Side-chain substitutions in a minibinder against a bacterial carrier domain

The surface that the binder covers on its target, a bacterial carrier domain-containing protein, is formed by short helices and the loops joining them. It mixes aliphatic and aromatic side chains with polar and charged ones, many of them acidic. The binder is a helical minibinder of 91 residues.

Target sequence: MTEVSNWLLSWFEQRGPVPGTTLEEKLQINYFESGLIDSMGVIELIAGVEDHFDIRFTERHFQERRFSFIGGLSEIIIQILQGEEGTNGVE

Starting binder sequence: EEEAEEEEDEEEEIEELENRLNAAEILLYRLASAQRRFARMLAEDQDEGGPEEAERIERRLERFRRIRKLLLSVIRQLRELLKEAKERRAQ

Structure prediction before any mutation:
Amino acid sequence: MTEVSNWLLSWFEQRGPVPGTTLEEKLQINYFESGLIDSMGVIELIAGVEDHFDIRFTERHFQERRFSFIGGLSEIIIQILQGEEGTNGVE
Amino acid sequence: EEEAEEEEDEEEEIEELENRLNAAEILLYRLASAQRRFARMLAEDQDEGGPEEAERIERRLERFRRIRKLLLSVIRQLRELLKEAKERRAQ
Repeated sequence: MTEVSNWLLSWFEQRGPVPGTTLEEKLQINYFESGLIDSMGVIELIAGVEDHFDIRFTERHFQERRFSFIGGLSEIIIQILQGEEGTNGVE
Repeated sequence: EEEAEEEEDEEEEIEELENRLNAAEILLYRLASAQRRFARMLAEDQDEGGPEEAERIERRLERFRRIRKLLLSVIRQLRELLKEAKERRAQ
């Protein structure tokens, strides 16, 4: 969980300072609308995540509102890695 | 308050769909920009890079094509949902 979030934040930090003083503040950033990264950056983020974590985002993931937030994107990645897409109600 | 609540739910649904559609359309636009940049890099690579750089660029382009296909499907579905929601409101 934190591993995915830390990887994402590190990815953004390589491109410029990420606003916020706490992890929680940074995770609530909407990287899609904030101007934190440019148009090429968003697409490279998606492709980079898929390459790094060896996952494939589905149509449903792209439709989720949380996909545009650093924390929400982290949650989606974690769920894919755990295989918990919907029907897996594992606590 | 009870009848107003249903009308507010319809407006919230439409607003949410519009936000999600706008986000997906921005992603698609940014994807097109990334594809053009990487295609140009590949064409110019015959001067500078070797086969390993060309392979890296080609792998990235393949990833972009897959993501574009998913985004187009998402956008089509969101447009349909939005049209239906607006038609319900208009009645």

All structures and binding effects described here are computed, and none has been measured. Each step makes one substitution in the running best, initially the starting design, which has no reliably modelled position on the target.

Step 1. Leucine in place of Arg63, on the binder's second helix, is predicted to weaken binding. Neither version docks convincingly, so no contact accounts for the difference, and the arginine stays.

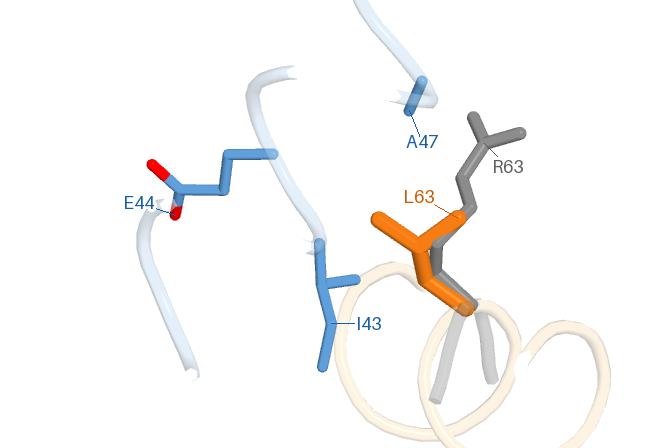
Leucine (orange) in place of Arg63 (gray), with the old binder laid onto the new pose, beside target Ile43, Glu44 and Ala47 (blue). These views use one predicted model apiece and draw its polar contacts as dashes; the discussion ignores those that don't recur across predictions.

Step 2. With leucine in place of Ile67, on the same helix, binding is again predicted to weaken. The substitution only moves a branch in the side chain, and without a dependable model of either complex its cost is unexplained. Isoleucine is retained.

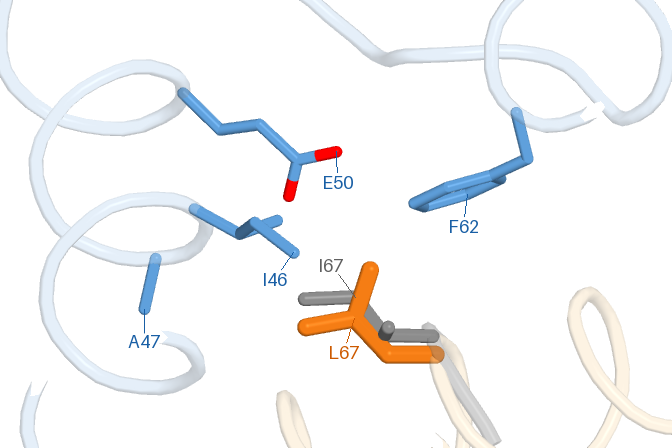
Leucine in place of Ile67, with target Ile46, Ala47, Glu50 and Phe62.

Step 3. Leucine in place of Arg60, also on the second helix, is predicted to strengthen binding greatly. The binder now takes up a defined position, with Leu60 against target Ile43 and Glu44. A compact nonpolar group probably covers the isoleucine and the glutamate's carbon stem better than a long, charged one. This variant becomes the running best.

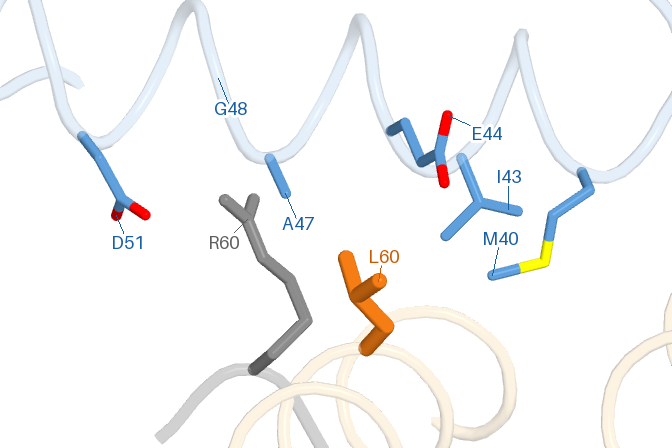
Leucine in place of Arg60, near target Met40, Ile43, Glu44 and Ala47.

Step 4. On the binder's first helix, tyrosine in place of Leu31 is predicted to weaken binding severely. The leucine rests on target Val42 and Ile43, whereas the tyrosine variant cannot be placed with confidence. A rigid ring with a polar tip may be too bulky for this aliphatic patch, and leucine stays.

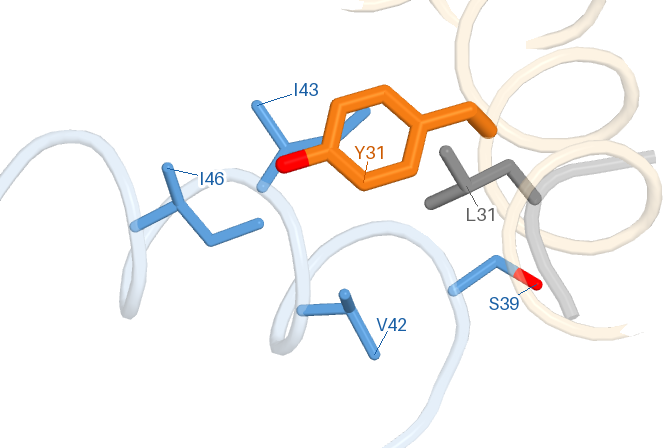
Tyrosine in place of Leu31, with target Ser39, Val42, Ile43 and Ile46.

Step 5. Phenylalanine in place of Ala23, on the first helix, is predicted to strengthen binding by a wide margin. The alanine reaches only target Gln63 and Glu64, while the ring also meets target Phe32, Phe62 and Phe67, apparently filling an aromatic hollow. Farther along the helix, binder Leu31, Ala34 and Phe38 gain contact with target Ile46, Met40 and Glu44, respectively. Phe23 joins Leu60 in the running best.

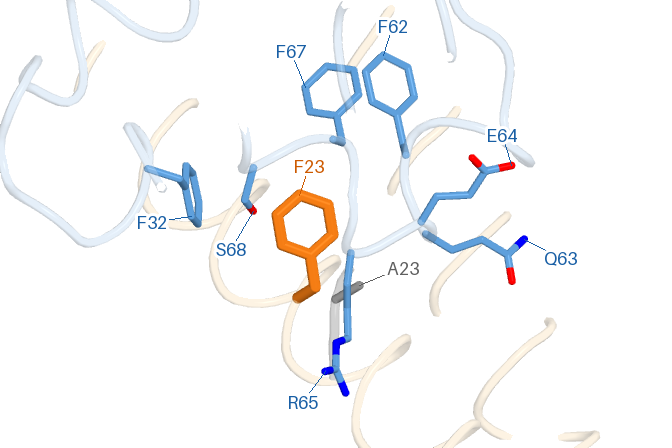
Phenylalanine in place of Ala23, with target Phe32, Phe62, Gln63, Glu64 and Phe67.

Step 6. Serine in place of Arg20, one turn earlier, is predicted to weaken binding. The arginine lies against target Gln63. Serine instead hydrogen-bonds to that residue's backbone, and binder Phe23 loses touch with it. The new bond seems a poor exchange for the lost packing, so arginine remains.

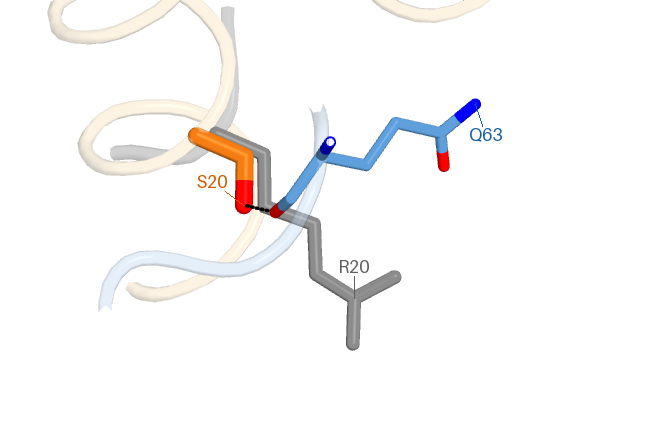
Serine in place of Arg20, beside target Gln63.

Step 7. Binding is predicted to weaken sharply with serine in place of Leu31. The leucine spans target Val42, Ile43 and Ile46, but serine reaches only Ile43, and binder Phe23 comes away from target Phe62, Gln63 and Glu64. Together with the tyrosine result, this suggests that the site needs a medium-sized nonpolar side chain. Leucine is kept.

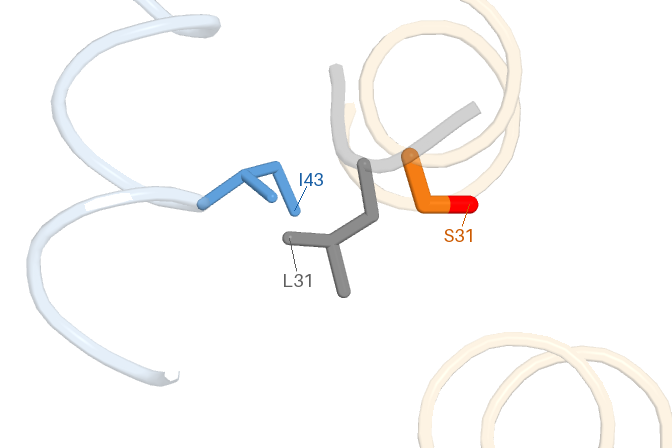
Serine in place of Leu31, with the old binder laid onto the new pose, next to target Ile43.

Step 8. Valine in place of Ala34, on the first helix, is predicted to weaken binding. Both side chains touch target Ser39 and Met40, but with valine, binder Leu31 loses target Val42 and Ile46, and binder Leu27 loses target Phe62. The extra bulk may prop the helix away from the surface, and alanine stays.

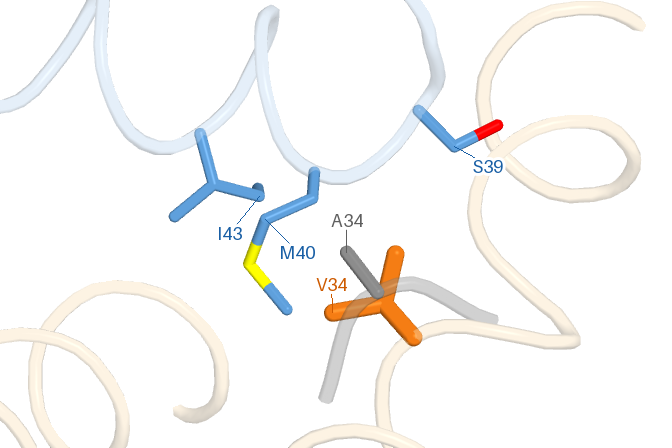
Valine in place of Ala34, with target Ser39, Met40 and Ile43.

Step 9. A turn farther on, tryptophan in place of Phe38 is predicted to weaken binding. The larger ring finds the same partners, target Met40, Ile43 and Glu44, while binder Leu31 parts from target Ile46. It may shift the neighbouring packing without adding useful coverage. Phenylalanine is retained.

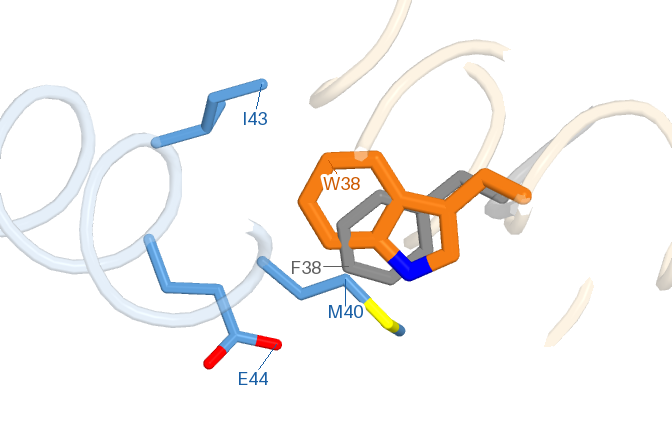
Tryptophan in place of Phe38, with target Met40, Ile43 and Glu44.

Step 10. Histidine in place of Phe23 is predicted to weaken binding greatly. The phenylalanine nestles among target Phe32, Phe62 and Phe67, and its replacement leaves no credible docking arrangement. Histidine is aromatic but smaller and polar, so the hollow appears to need hydrophobic bulk, which alanine also lacks. Phe23 stays.

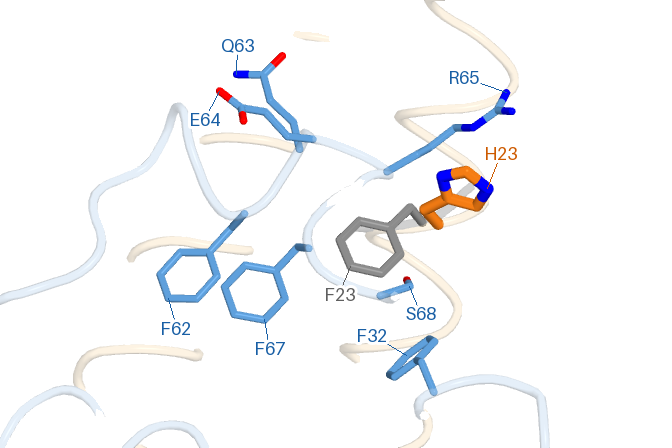
Histidine in place of Phe23, overlaid on the earlier design's pose, with target Phe32, Phe62 and Phe67.

Step 11. With methionine in place of Arg63, binding is predicted to weaken severely. The arginine lies over target Ala47 and Glu50 and forms salt bridges with target Glu50 and Asp51, whereas the variant has no dependable pose. Methionine, like the leucine of step 1, is uncharged, which suggests that this acidic patch needs a positive partner. Arginine is kept.

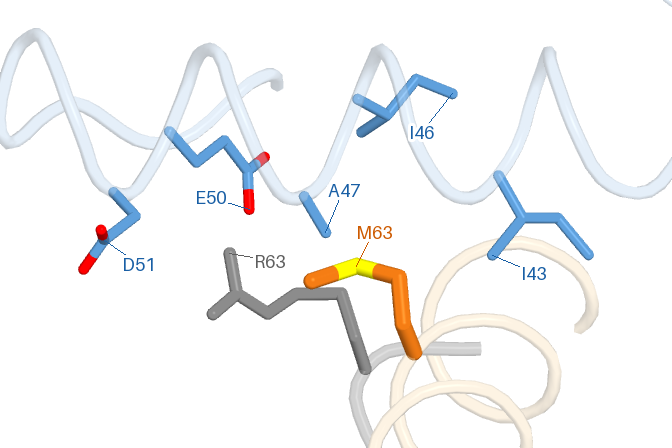
Methionine in place of Arg63, near target Ala47, Glu50 and Asp51.

Step 12. Tyrosine in place of Leu27, on the first helix, is predicted to weaken binding. It keeps the leucine's contacts with target Phe32 and Phe62 and adds target Val42 and Phe67. However, binder Phe23 loses target Phe32, and binder Leu31 loses target Ile46. The ring probably crowds these neighbours, and leucine remains.

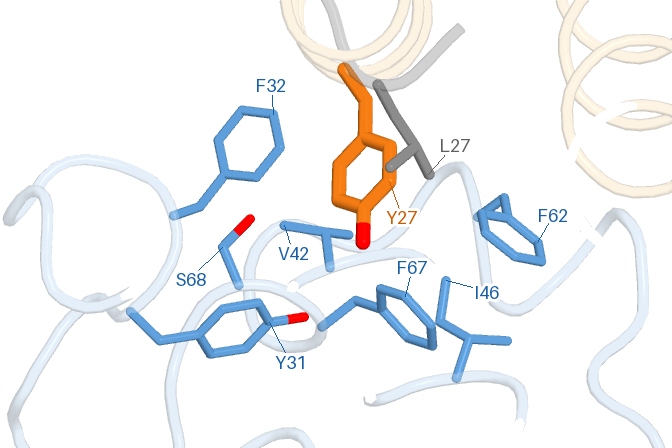
Tyrosine in place of Leu27, with target Phe32, Val42, Phe62 and Phe67.

Step 13. Glutamate in place of Ile26, on the first helix, is predicted to strengthen binding. A nonpolar contact with target Phe32 gives way to a salt bridge with target Arg65, which also gains a hydrogen bond from binder Asn19 and packing from binder Phe23. Engaging this arginine seems to outweigh the losses, which include hydrogen bonds from binder Arg30 to target Ser39 and the backbone of target Ile37. Glu26 enters the running best.

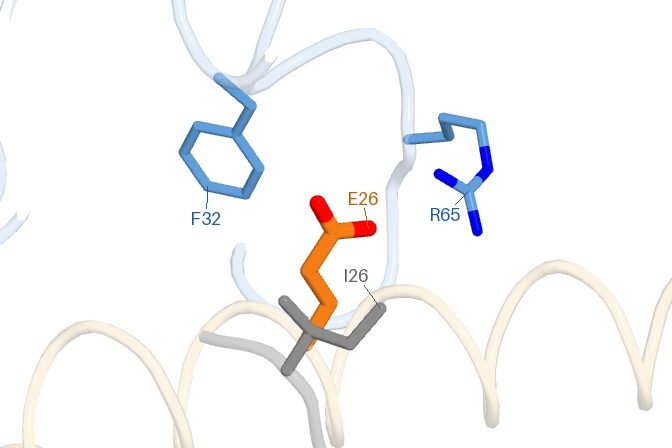
Glutamate in place of Ile26, with target Phe32 and Arg65.

Step 14. Valine in place of Ile67 is predicted to weaken binding. Like the isoleucine, it touches target Phe62, and it adds target Ile43 and Ile46, but binder Leu31, Phe38 and Leu60 lose target Ile46, Glu44 and Ile43, respectively. Since leucine also fares worse here, the precise shape of isoleucine may help to seat the helices. It is retained.

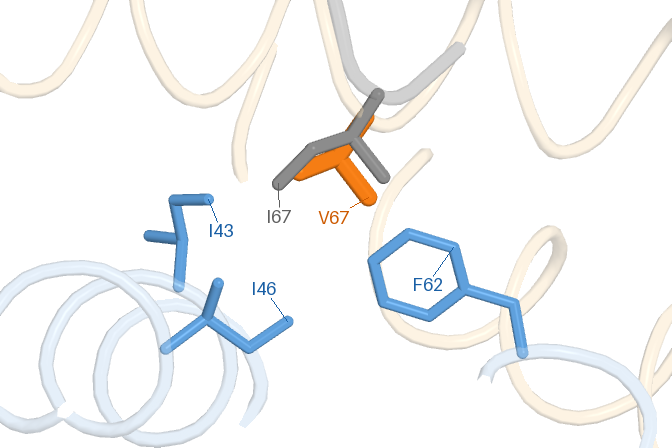
Valine in place of Ile67, with target Ile43, Ile46 and Phe62.

Step 15. Isoleucine in place of Arg30, on the first helix, is predicted to leave binding essentially unchanged. The arginine leans on target Phe32 and hydrogen-bonds to its backbone. Isoleucine gives up that bond but touches target Ser39 and Val42 as well as Phe32, while binder Arg37 gains a hydrogen bond to target Ser39. These exchanges appear to cancel, and the running best keeps its arginine.

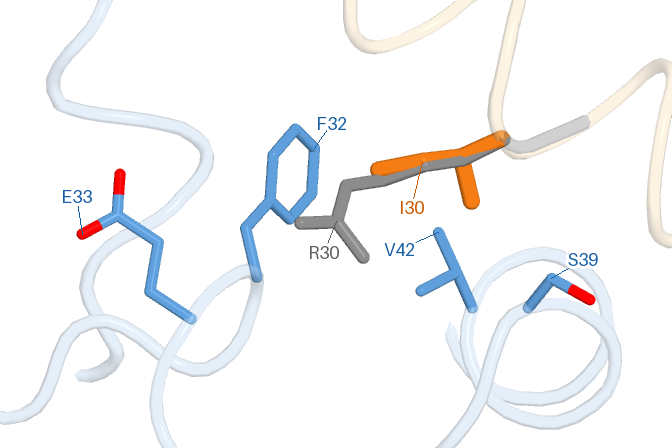
Isoleucine in place of Arg30, with target Phe32, Glu33, Ser39 and Val42.

Step 16. On the second helix, phenylalanine in place of Leu70 is predicted to weaken binding greatly. Leucine contacts target Glu59 and Phe62, but the ring keeps only Glu59, and binder Leu60 loses target Ile43. The flat, rigid side chain probably cannot fit against target Phe62 as leucine does, so leucine stays.

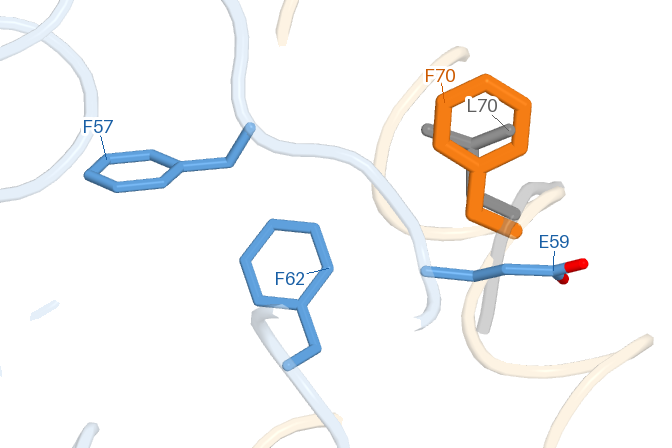
Phenylalanine in place of Leu70, with target Phe57, Glu59 and Phe62.

The best design overall is that of step 13, which carries Phe23, Glu26 and Leu60. It has a confidently modelled interface and is predicted to bind far more strongly than the starting design.

Final binder sequence: EEEAEEEEDEEEEIEELENRLNFAEELLYRLASAQRRFARMLAEDQDEGGPEEAERIERLLERFRRIRKLLLSVIRQLRELLKEAKERRAQ

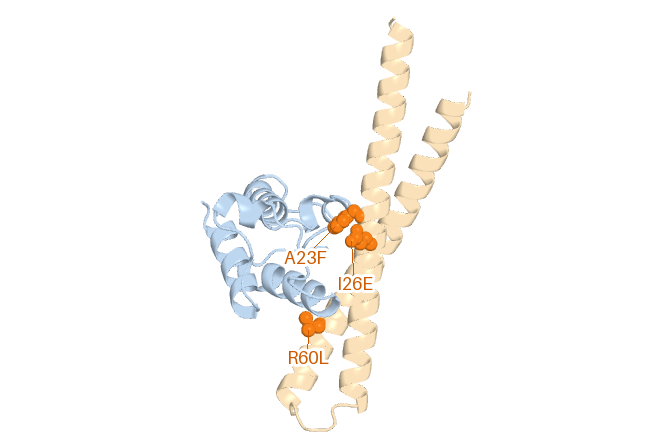
The whole final complex, with the target in pale blue, the binder in pale orange and the side chains that differ from the start as orange spheres.

For this target, the predictions favor a closely fitted hydrophobic centre bordered by complementary charges. Phenylalanine at binder position 23 fills the hollow among target Phe32, Phe62 and Phe67. Leucines at binder positions 31 and 60 cover the patch around target Ile43, and binder Leu27, Ile67 and Leu70 gather around target Phe62. At the edges, the preferred binder residues are arginine at 63, facing target Glu50 and Asp51, glutamate at 26, facing target Arg65, and arginine at 20, against target Gln63. Binder position 30 accepts arginine or isoleucine.

The models disfavor added bulk at binder positions 27, 31, 34, 38 and 70, smaller polar side chains at 20, 23 and 31, leucine or valine at 67, and loss of the charge at 63. Extra contacts made by one side chain are no assurance of stronger predicted binding when its neighbours lose theirs.